# A nanobody against a cyanobacterial DUF2288 protein

A phenylalanine on a β-strand stands out in the binding site of this target, a DUF2288 domain-containing protein from an unclassified Cyanobacterium (the sequence may cover just one domain). The site also takes in helical isoleucines and several polar loop residues. The binder is a nanobody (VHH) of 112 residues.

Target sequence: MSDLKTQLQEQIAEIDWKDLIPHAQRDVIIVVHDNLDLIEVANAIALNDTKTIENLISEQLIQKPNTEQLSQWNSQPTTQFQTVIVQPFVLIKNCQ

Starting nanobody: EVQLVESGGGLVQAGGSLRLSCVASGISDGILQMAWYRQPPGNERDWVATILGDLPFYADSVKGRFTVSRDNAKNTLYLQMNSLEPEDTATYYCWDDHNEIWGQGTLVTVSS

Residues are numbered sequentially along each chain, with no antibody numbering scheme. Every structure here is computed, and every gain, loss or tie is an estimate rather than a measurement.

That phenylalanine is the target's Phe89, and in the starting model it meets the binder's Gln33, Thr50, Leu52 and Phe57. The binder's Leu32 and Leu55 rest on the target helix bearing Ile53 and Ile57, while its His98, in CDR3, lies against the target's Asn48. The CDR2 backbone hydrogen-bonds to the target's Asp27 and Lys64, and framework Arg70 forms a salt bridge with the target's Glu54.

All mutations are in the binder. Each trial is built on, and compared with, the parent sequence, meaning the best design up to that point.

## 1. Positions 52 and 98

Changing leucine 52 to methionine and histidine 98 to aspartate gives a large predicted loss. In the parent sequence, Leu52 of CDR2 sits against the target's Ile53 and Phe89, and His98 against its Asn48. The mutant cannot be placed on the target with confidence, so there are no new contacts to compare. A more flexible chain in a hydrophobic patch could be responsible, as could a negative charge in place of a ring.

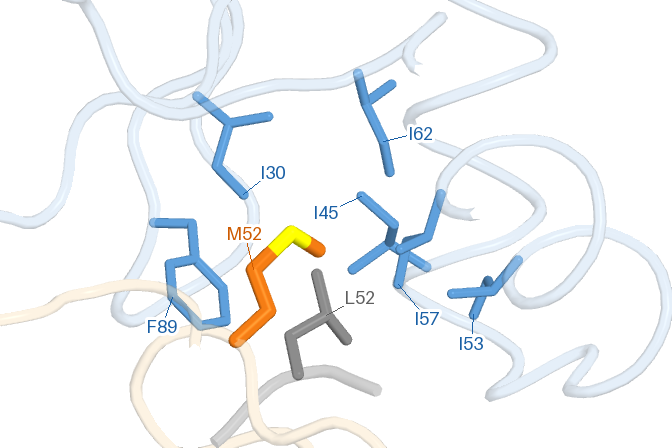
Leucine 52 to methionine near the target's Ile53, Ile57 and Phe89, with the old side chain in gray, the new one in orange and target residues in blue. These views use one predicted model apiece and draw its polar contacts as dashes; the text goes by what most predictions agree on, which may be fewer bonds.

## 2. Position 52

Leucine 52 to tryptophan, on its own, is predicted to be strongly deleterious. Again no reliable binding pose emerges. Tryptophan is hydrophobic but much larger than leucine, and it probably cannot fit beside the target's Ile53 and Phe89. Together with the methionine result, this suggests that shape matters here as well as hydrophobicity.

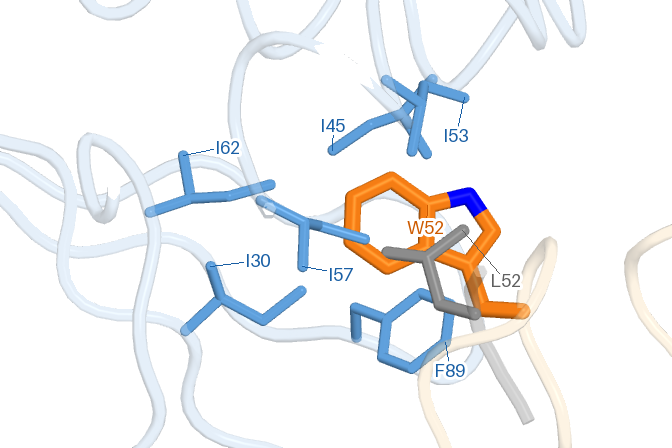
Leucine 52 to tryptophan, with the target's Ile30, Ile45, Ile53 and Phe89 among the residues drawn.

## 3. Positions 54 and 56

Aspartate 54 to threonine with proline 56 to glycine brings a predicted gain. Locally little changes: residue 54 still only grazes the target's Ile57, and residue 56 keeps its backbone hydrogen bond to the target's Lys64. The difference appears in CDR1, where Gln33 leaves the target's Phe89 and hydrogen-bonds to its Asn48 and the backbone of its Ile45.

Threonine removes a charge near a hydrophobic residue, and glycine frees a backbone that proline restrains. Either might let the nanobody settle better, and the trial does not separate them. Both mutations enter the parent sequence.

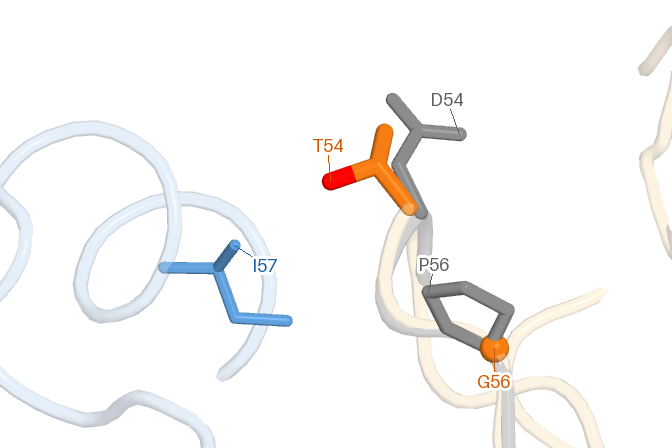
Proline 56 to glycine and aspartate 54 to threonine, shown with the target's Ile57.

## 4. Position 98

With histidine 98 changed to serine, the design is inferior by the score. Serine still touches the target's Asn48, so the contact partner is unchanged. It offers much less surface than a histidine ring, however, which may account for the predicted loss.

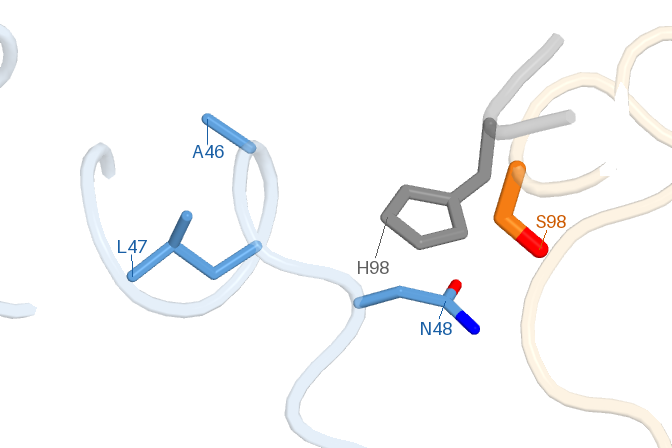
Histidine 98 to serine beside the target's Ala46, Leu47 and Asn48.

## 5. Positions 31 and 58

A large predicted loss follows from isoleucine 31 to leucine combined with tyrosine 58 to lysine. Lys58 retains the hydrogen bond to the target's Asp27, as a backbone bond allows. Residue 31 trades a marginal contact with the target's Glu54 for equally faint ones with its Asn48 and Thr50.

CDR1 rearranges around it. The backbones of Gly30 and Leu32 now bond to the target's Asn48, and Gln33 gives up its hydrogen bonds and returns to Phe89. The binder's Leu52 also loses the target's Ile53. Ile31 may help shape the loop, though the lysine could share the blame.

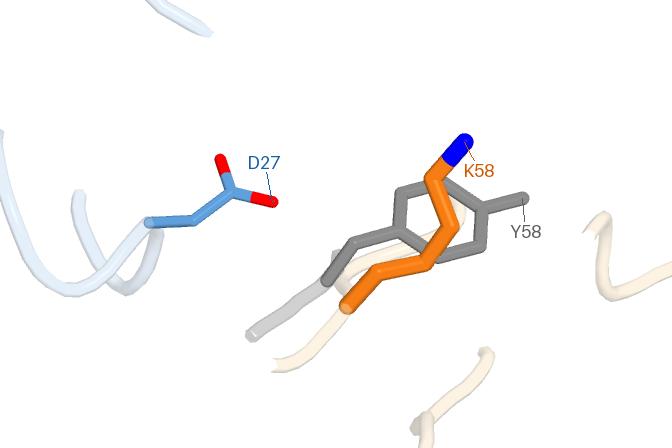
Tyrosine 58 to lysine, shown with the target's Asp27.

## 6. Position 98

Histidine 98 to tyrosine is predicted to be beneficial. The larger ring keeps the contact with the target's Asn48 and extends to its Leu47. A broad aromatic face seems well suited to covering a leucine and the flat amide next to it, which would also explain why serine fares poorly. Tyr98 is carried forward.

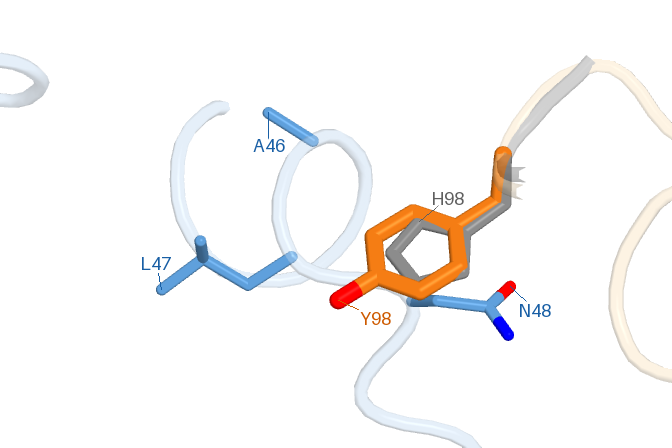
Histidine 98 to tyrosine next to the target's Ala46, Leu47 and Asn48.

## 7. Positions 31 and 98

The design carrying isoleucine 31 to valine and tyrosine 98 to methionine is far inferior by the score. Met98 reaches the target's Asn48 but not its Leu47. Val31 drifts from the target's Glu54 toward its Asn48 and Thr50, much as leucine does, and Gln33 again swaps its hydrogen bonds for contact with Phe89.

The binder's Thr50 also comes off the target's Phe89. A new backbone bond from Leu32 to the target's Asn48 and a contact between Leu52 and the target's Ile45 apparently do not compensate.

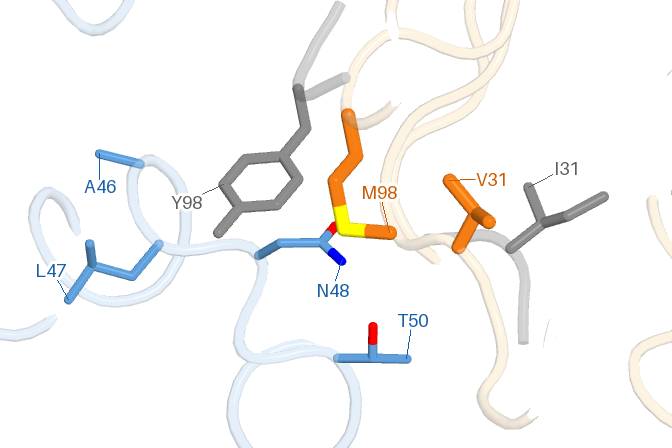
Tyrosine 98 to methionine and isoleucine 31 to valine, with the target's Ala46, Leu47, Asn48 and Thr50.

## 8. Position 56

Glycine 56 to methionine produces a large predicted loss. Gly56 bonds to the target's Lys64 through its backbone, whereas the mutant has no dependable pose. Since proline also supports that bond, glycine is not the only residue that fits. A long side chain may disturb the CDR2 turn in a way these compact residues do not, but the contacts cannot confirm it.

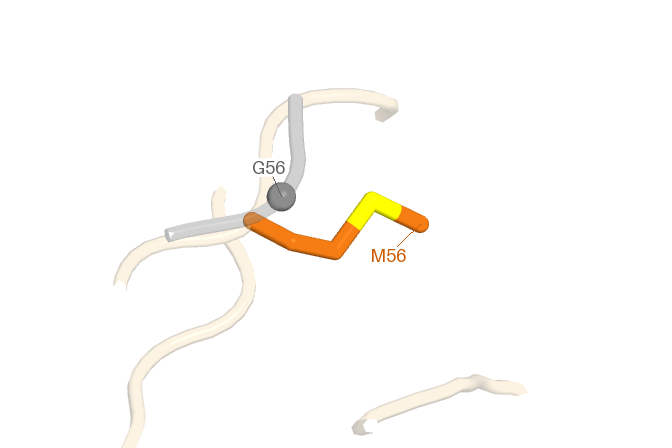
Glycine 56 to methionine, with no target residue near enough to be drawn.

## 9. Positions 31 and 100

Together, isoleucine 31 to proline and glutamate 100 to aspartate are predicted to be highly deleterious. Neither acid at position 100 makes a lasting contact with the target. Pro31 brushes the target's Asn48 and Thr50, and the CDR1 backbone forms bonds to both, while Leu32 gains the target's Ile45.

Once more Gln33 loses its hydrogen bonds, and the binder's Thr50 loses Phe89. The recurring shift points to position 31 as the likelier cause, although it is not changed alone.

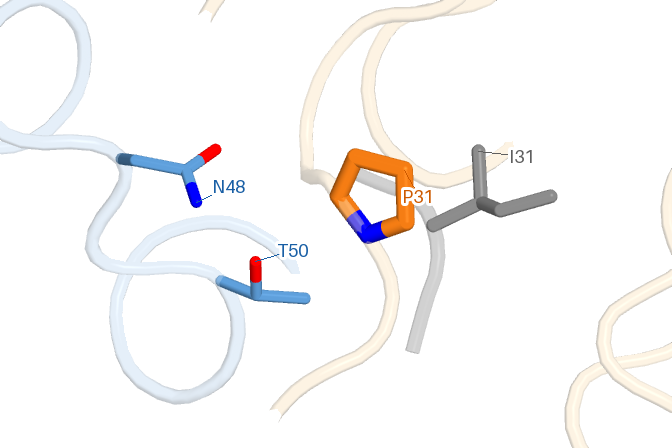
Isoleucine 31 to proline near the target's Asn48 and Thr50.

## 10. Position 32

Leucine 32 to alanine leaves the design far inferior by the score. The CDR1 leucine lies across the target's Asn48, Thr50 and Ile53. Alanine keeps contact with the target's Thr50 and makes a backbone bond to Asn48, but no longer reaches Ile53.

The hydrogen bonds of the binder's Gln33 and the salt bridge of its Arg70 disappear too. This single mutation suggests that the leucine's bulk both covers hydrophobic surface and holds the nanobody in position on the helix.

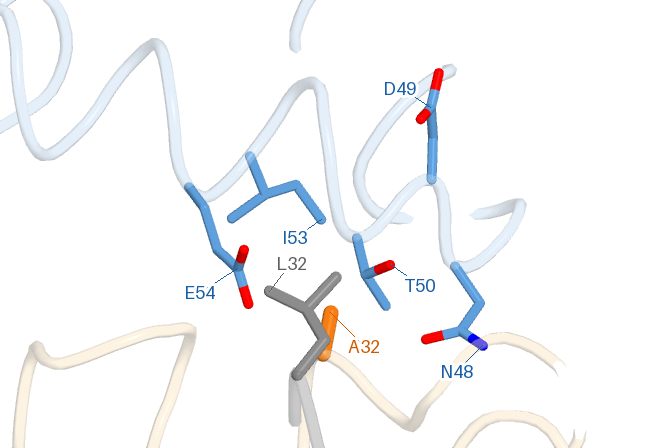
Leucine 32 to alanine, with the target's Asn48, Asp49, Thr50, Ile53 and Glu54.

## 11. Positions 31 and 98

Pairing isoleucine 31 to valine with tyrosine 98 to glutamate results in a large predicted loss. Glu98 touches the target's Asn48 but misses Leu47, a nonpolar neighbor unlikely to suit a carboxylate. Val31 skims the target's Thr50, to which the Leu32 backbone now bonds.

As in trial 7, Gln33 drops its hydrogen bonds and moves onto the target's Phe89, and the binder's Thr50 moves off it. The valine common to both trials may drive this shift.

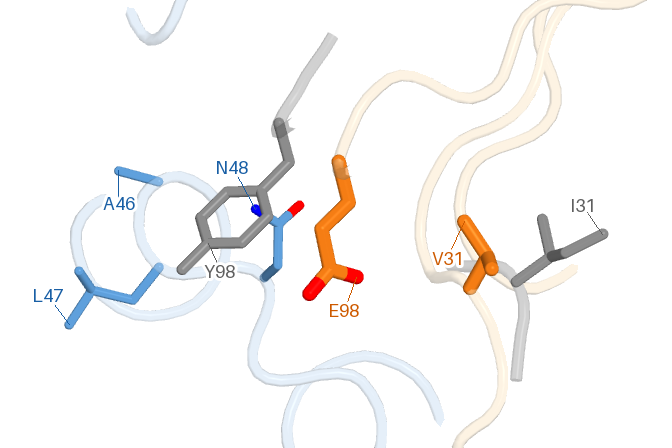
Tyrosine 98 to glutamate and isoleucine 31 to valine, shown with the target's Ala46, Leu47 and Asn48.

## 12. Positions 29 and 33

Aspartate 29 to serine with glutamine 33 to valine is predicted to be about neutral. Residue 29 loses a faint contact with the target's Thr50. Valine cannot make the glutamine's side-chain hydrogen bonds and leans on the target's Phe89 instead. The backbones of Gly30 and Leu32 take up bonds to the target's Asn48, Leu32 gains the target's Ile45, and the Arg70 salt bridge breaks.

The new contacts plausibly offset the old. Losing the Gln33 bonds or the salt bridge therefore need not be costly, and may not be what explains the earlier losses. The parent sequence stays as it is.

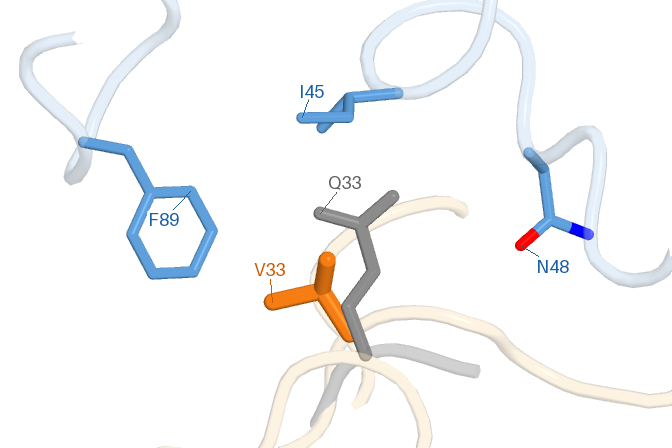
Glutamine 33 to valine among the target's Ile45, Asn48 and Phe89.

## 13. Position 98

Tyrosine 98 to phenylalanine makes no appreciable predicted difference. Phenylalanine covers the target's Leu47 and Asn48 just as tyrosine does. The ring thus appears to supply the benefit, with little help from the hydroxyl. The parent sequence retains Tyr98.

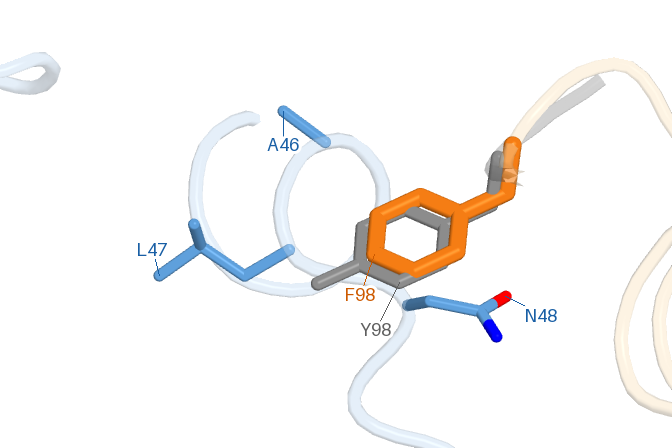
Tyrosine 98 to phenylalanine alongside the target's Ala46, Leu47 and Asn48.

## 14. Positions 97 and 99

Aspartate 97 to asparagine plus asparagine 99 to arginine makes the design superior by the score. Asp97 only grazes the target's Gln87, whereas Asn97 hydrogen-bonds to that residue's backbone. Unlike a carboxylate, an amide can donate a hydrogen bond, which may be what allows this.

Arg99 comes lightly against the target's Asn48, where Asn99 has no consistent contact, and the backbone of the binder's Asp29 gains a bond to the target's Thr50. The pair also makes CDR3 less negative, which could suit this acidic target. Neither mutation can be credited alone, and both join the parent sequence.

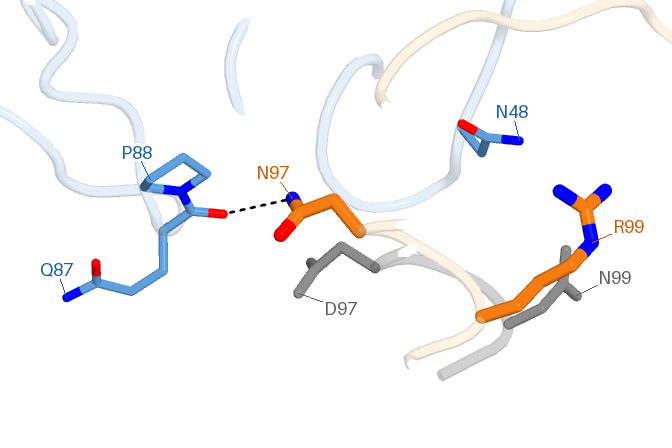
Aspartate 97 to asparagine and asparagine 99 to arginine, with the target's Asn48, Gln87 and Pro88.

## 15. Positions 57 and 98

For phenylalanine 57 to valine with tyrosine 98 to lysine, the predicted loss is large. Phe57 of CDR2 spans the target's Asp27, Ile30, Lys64 and Phe89. The smaller valine keeps Asp27 and Phe89 and picks up Val28, but lets go of Ile30 and Lys64. Lys98 no longer meets the target's Leu47.

The nanobody seems to shift, bringing its Trp47 and Thr50 onto the target's Pro88 and its Leu32 onto Glu54. The hydrogen bonds from the binder's Asp29, Tyr58 and Asn97 are lost. Removing either ring could contribute.

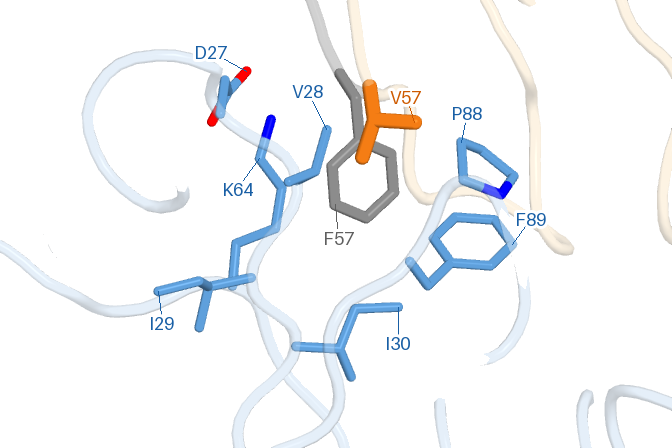
Phenylalanine 57 to valine, with the target's Asp27, Val28, Ile30, Lys64 and Phe89 among the residues drawn.

## 16. Positions 58 and 98

Tyrosine 58 to arginine and tyrosine 98 to methionine are jointly predicted to be very deleterious. Arg58 preserves the backbone bond to the target's Asp27, and this time Met98 touches both Leu47 and Asn48. Elsewhere, the binder's Asp29 and Asn97 lose their bonds to the target's Thr50 and Gln87.

The contacts at the mutated positions do not explain so large a loss. A flexible chain may reach the same partners as a ring while fitting them less well.

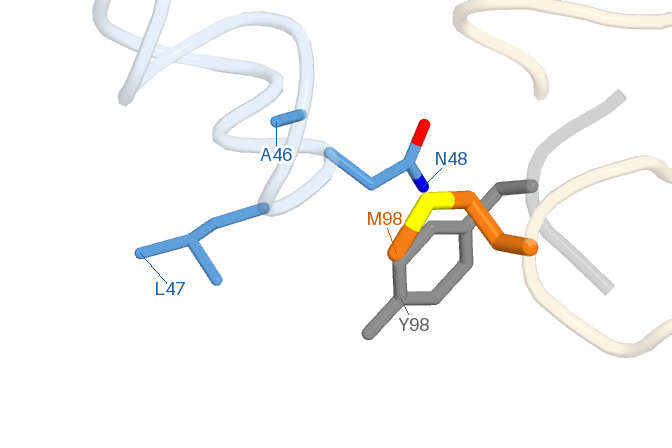
Tyrosine 98 to methionine by the target's Ala46, Leu47 and Asn48.

## The resulting design

The best design overall comes from trial 14 and carries Thr54, Gly56, Asn97, Tyr98 and Arg99. It is far superior to the starting nanobody by the score, and its interface is predicted with confidence.

Final nanobody: EVQLVESGGGLVQAGGSLRLSCVASGISDGILQMAWYRQPPGNERDWVATILGTLGFYADSVKGRFTVSRDNAKNTLYLQMNSLEPEDTATYYCWDNYREIWGQGTLVTVSS

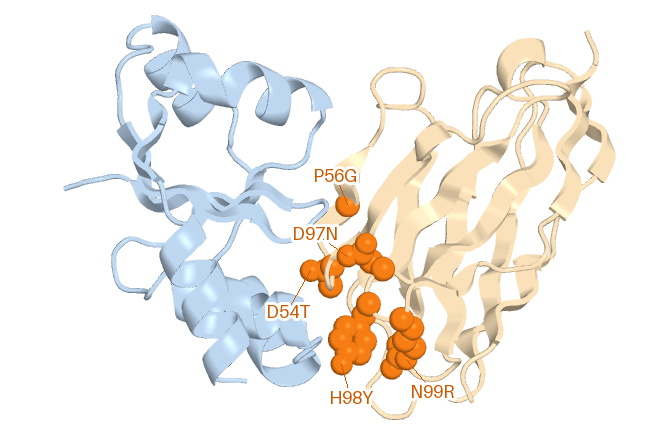
The whole final complex, with the target in pale blue, the binder in pale orange and the side chains that differ from the start as orange spheres.

## What this target wants from a binder

The predictions favor well-fitted hydrophobic side chains over the target's Ile53 and Phe89. The binder's Leu32 and Leu52 have the clearest support, since shrinking the first or enlarging the second brings a large predicted loss. Its Thr50, Leu55 and Phe57 complete this surface, though none is tested alone. At position 98, the models prefer a tyrosine or phenylalanine ring over the target's Leu47 and Asn48.

Around that core, they favor Thr54 with Gly56 in CDR2, and Asn97 with Arg99 in CDR3, each as a pair. The backbone at positions 56 and 58 anchors CDR2 to the target's Lys64 and Asp27. Position 33 appears more tolerant, accepting glutamine or, alongside Ser29, valine.

The predictions argue against methionine at 56 and serine at 98. Designs with charged or flexible residues at 98, a basic residue at 58, or a replacement for Ile31 also fare poorly, although each carries a second mutation. Ile31 is worth keeping despite its slight contact with the target, because CDR1 rearranges in every model that lacks it.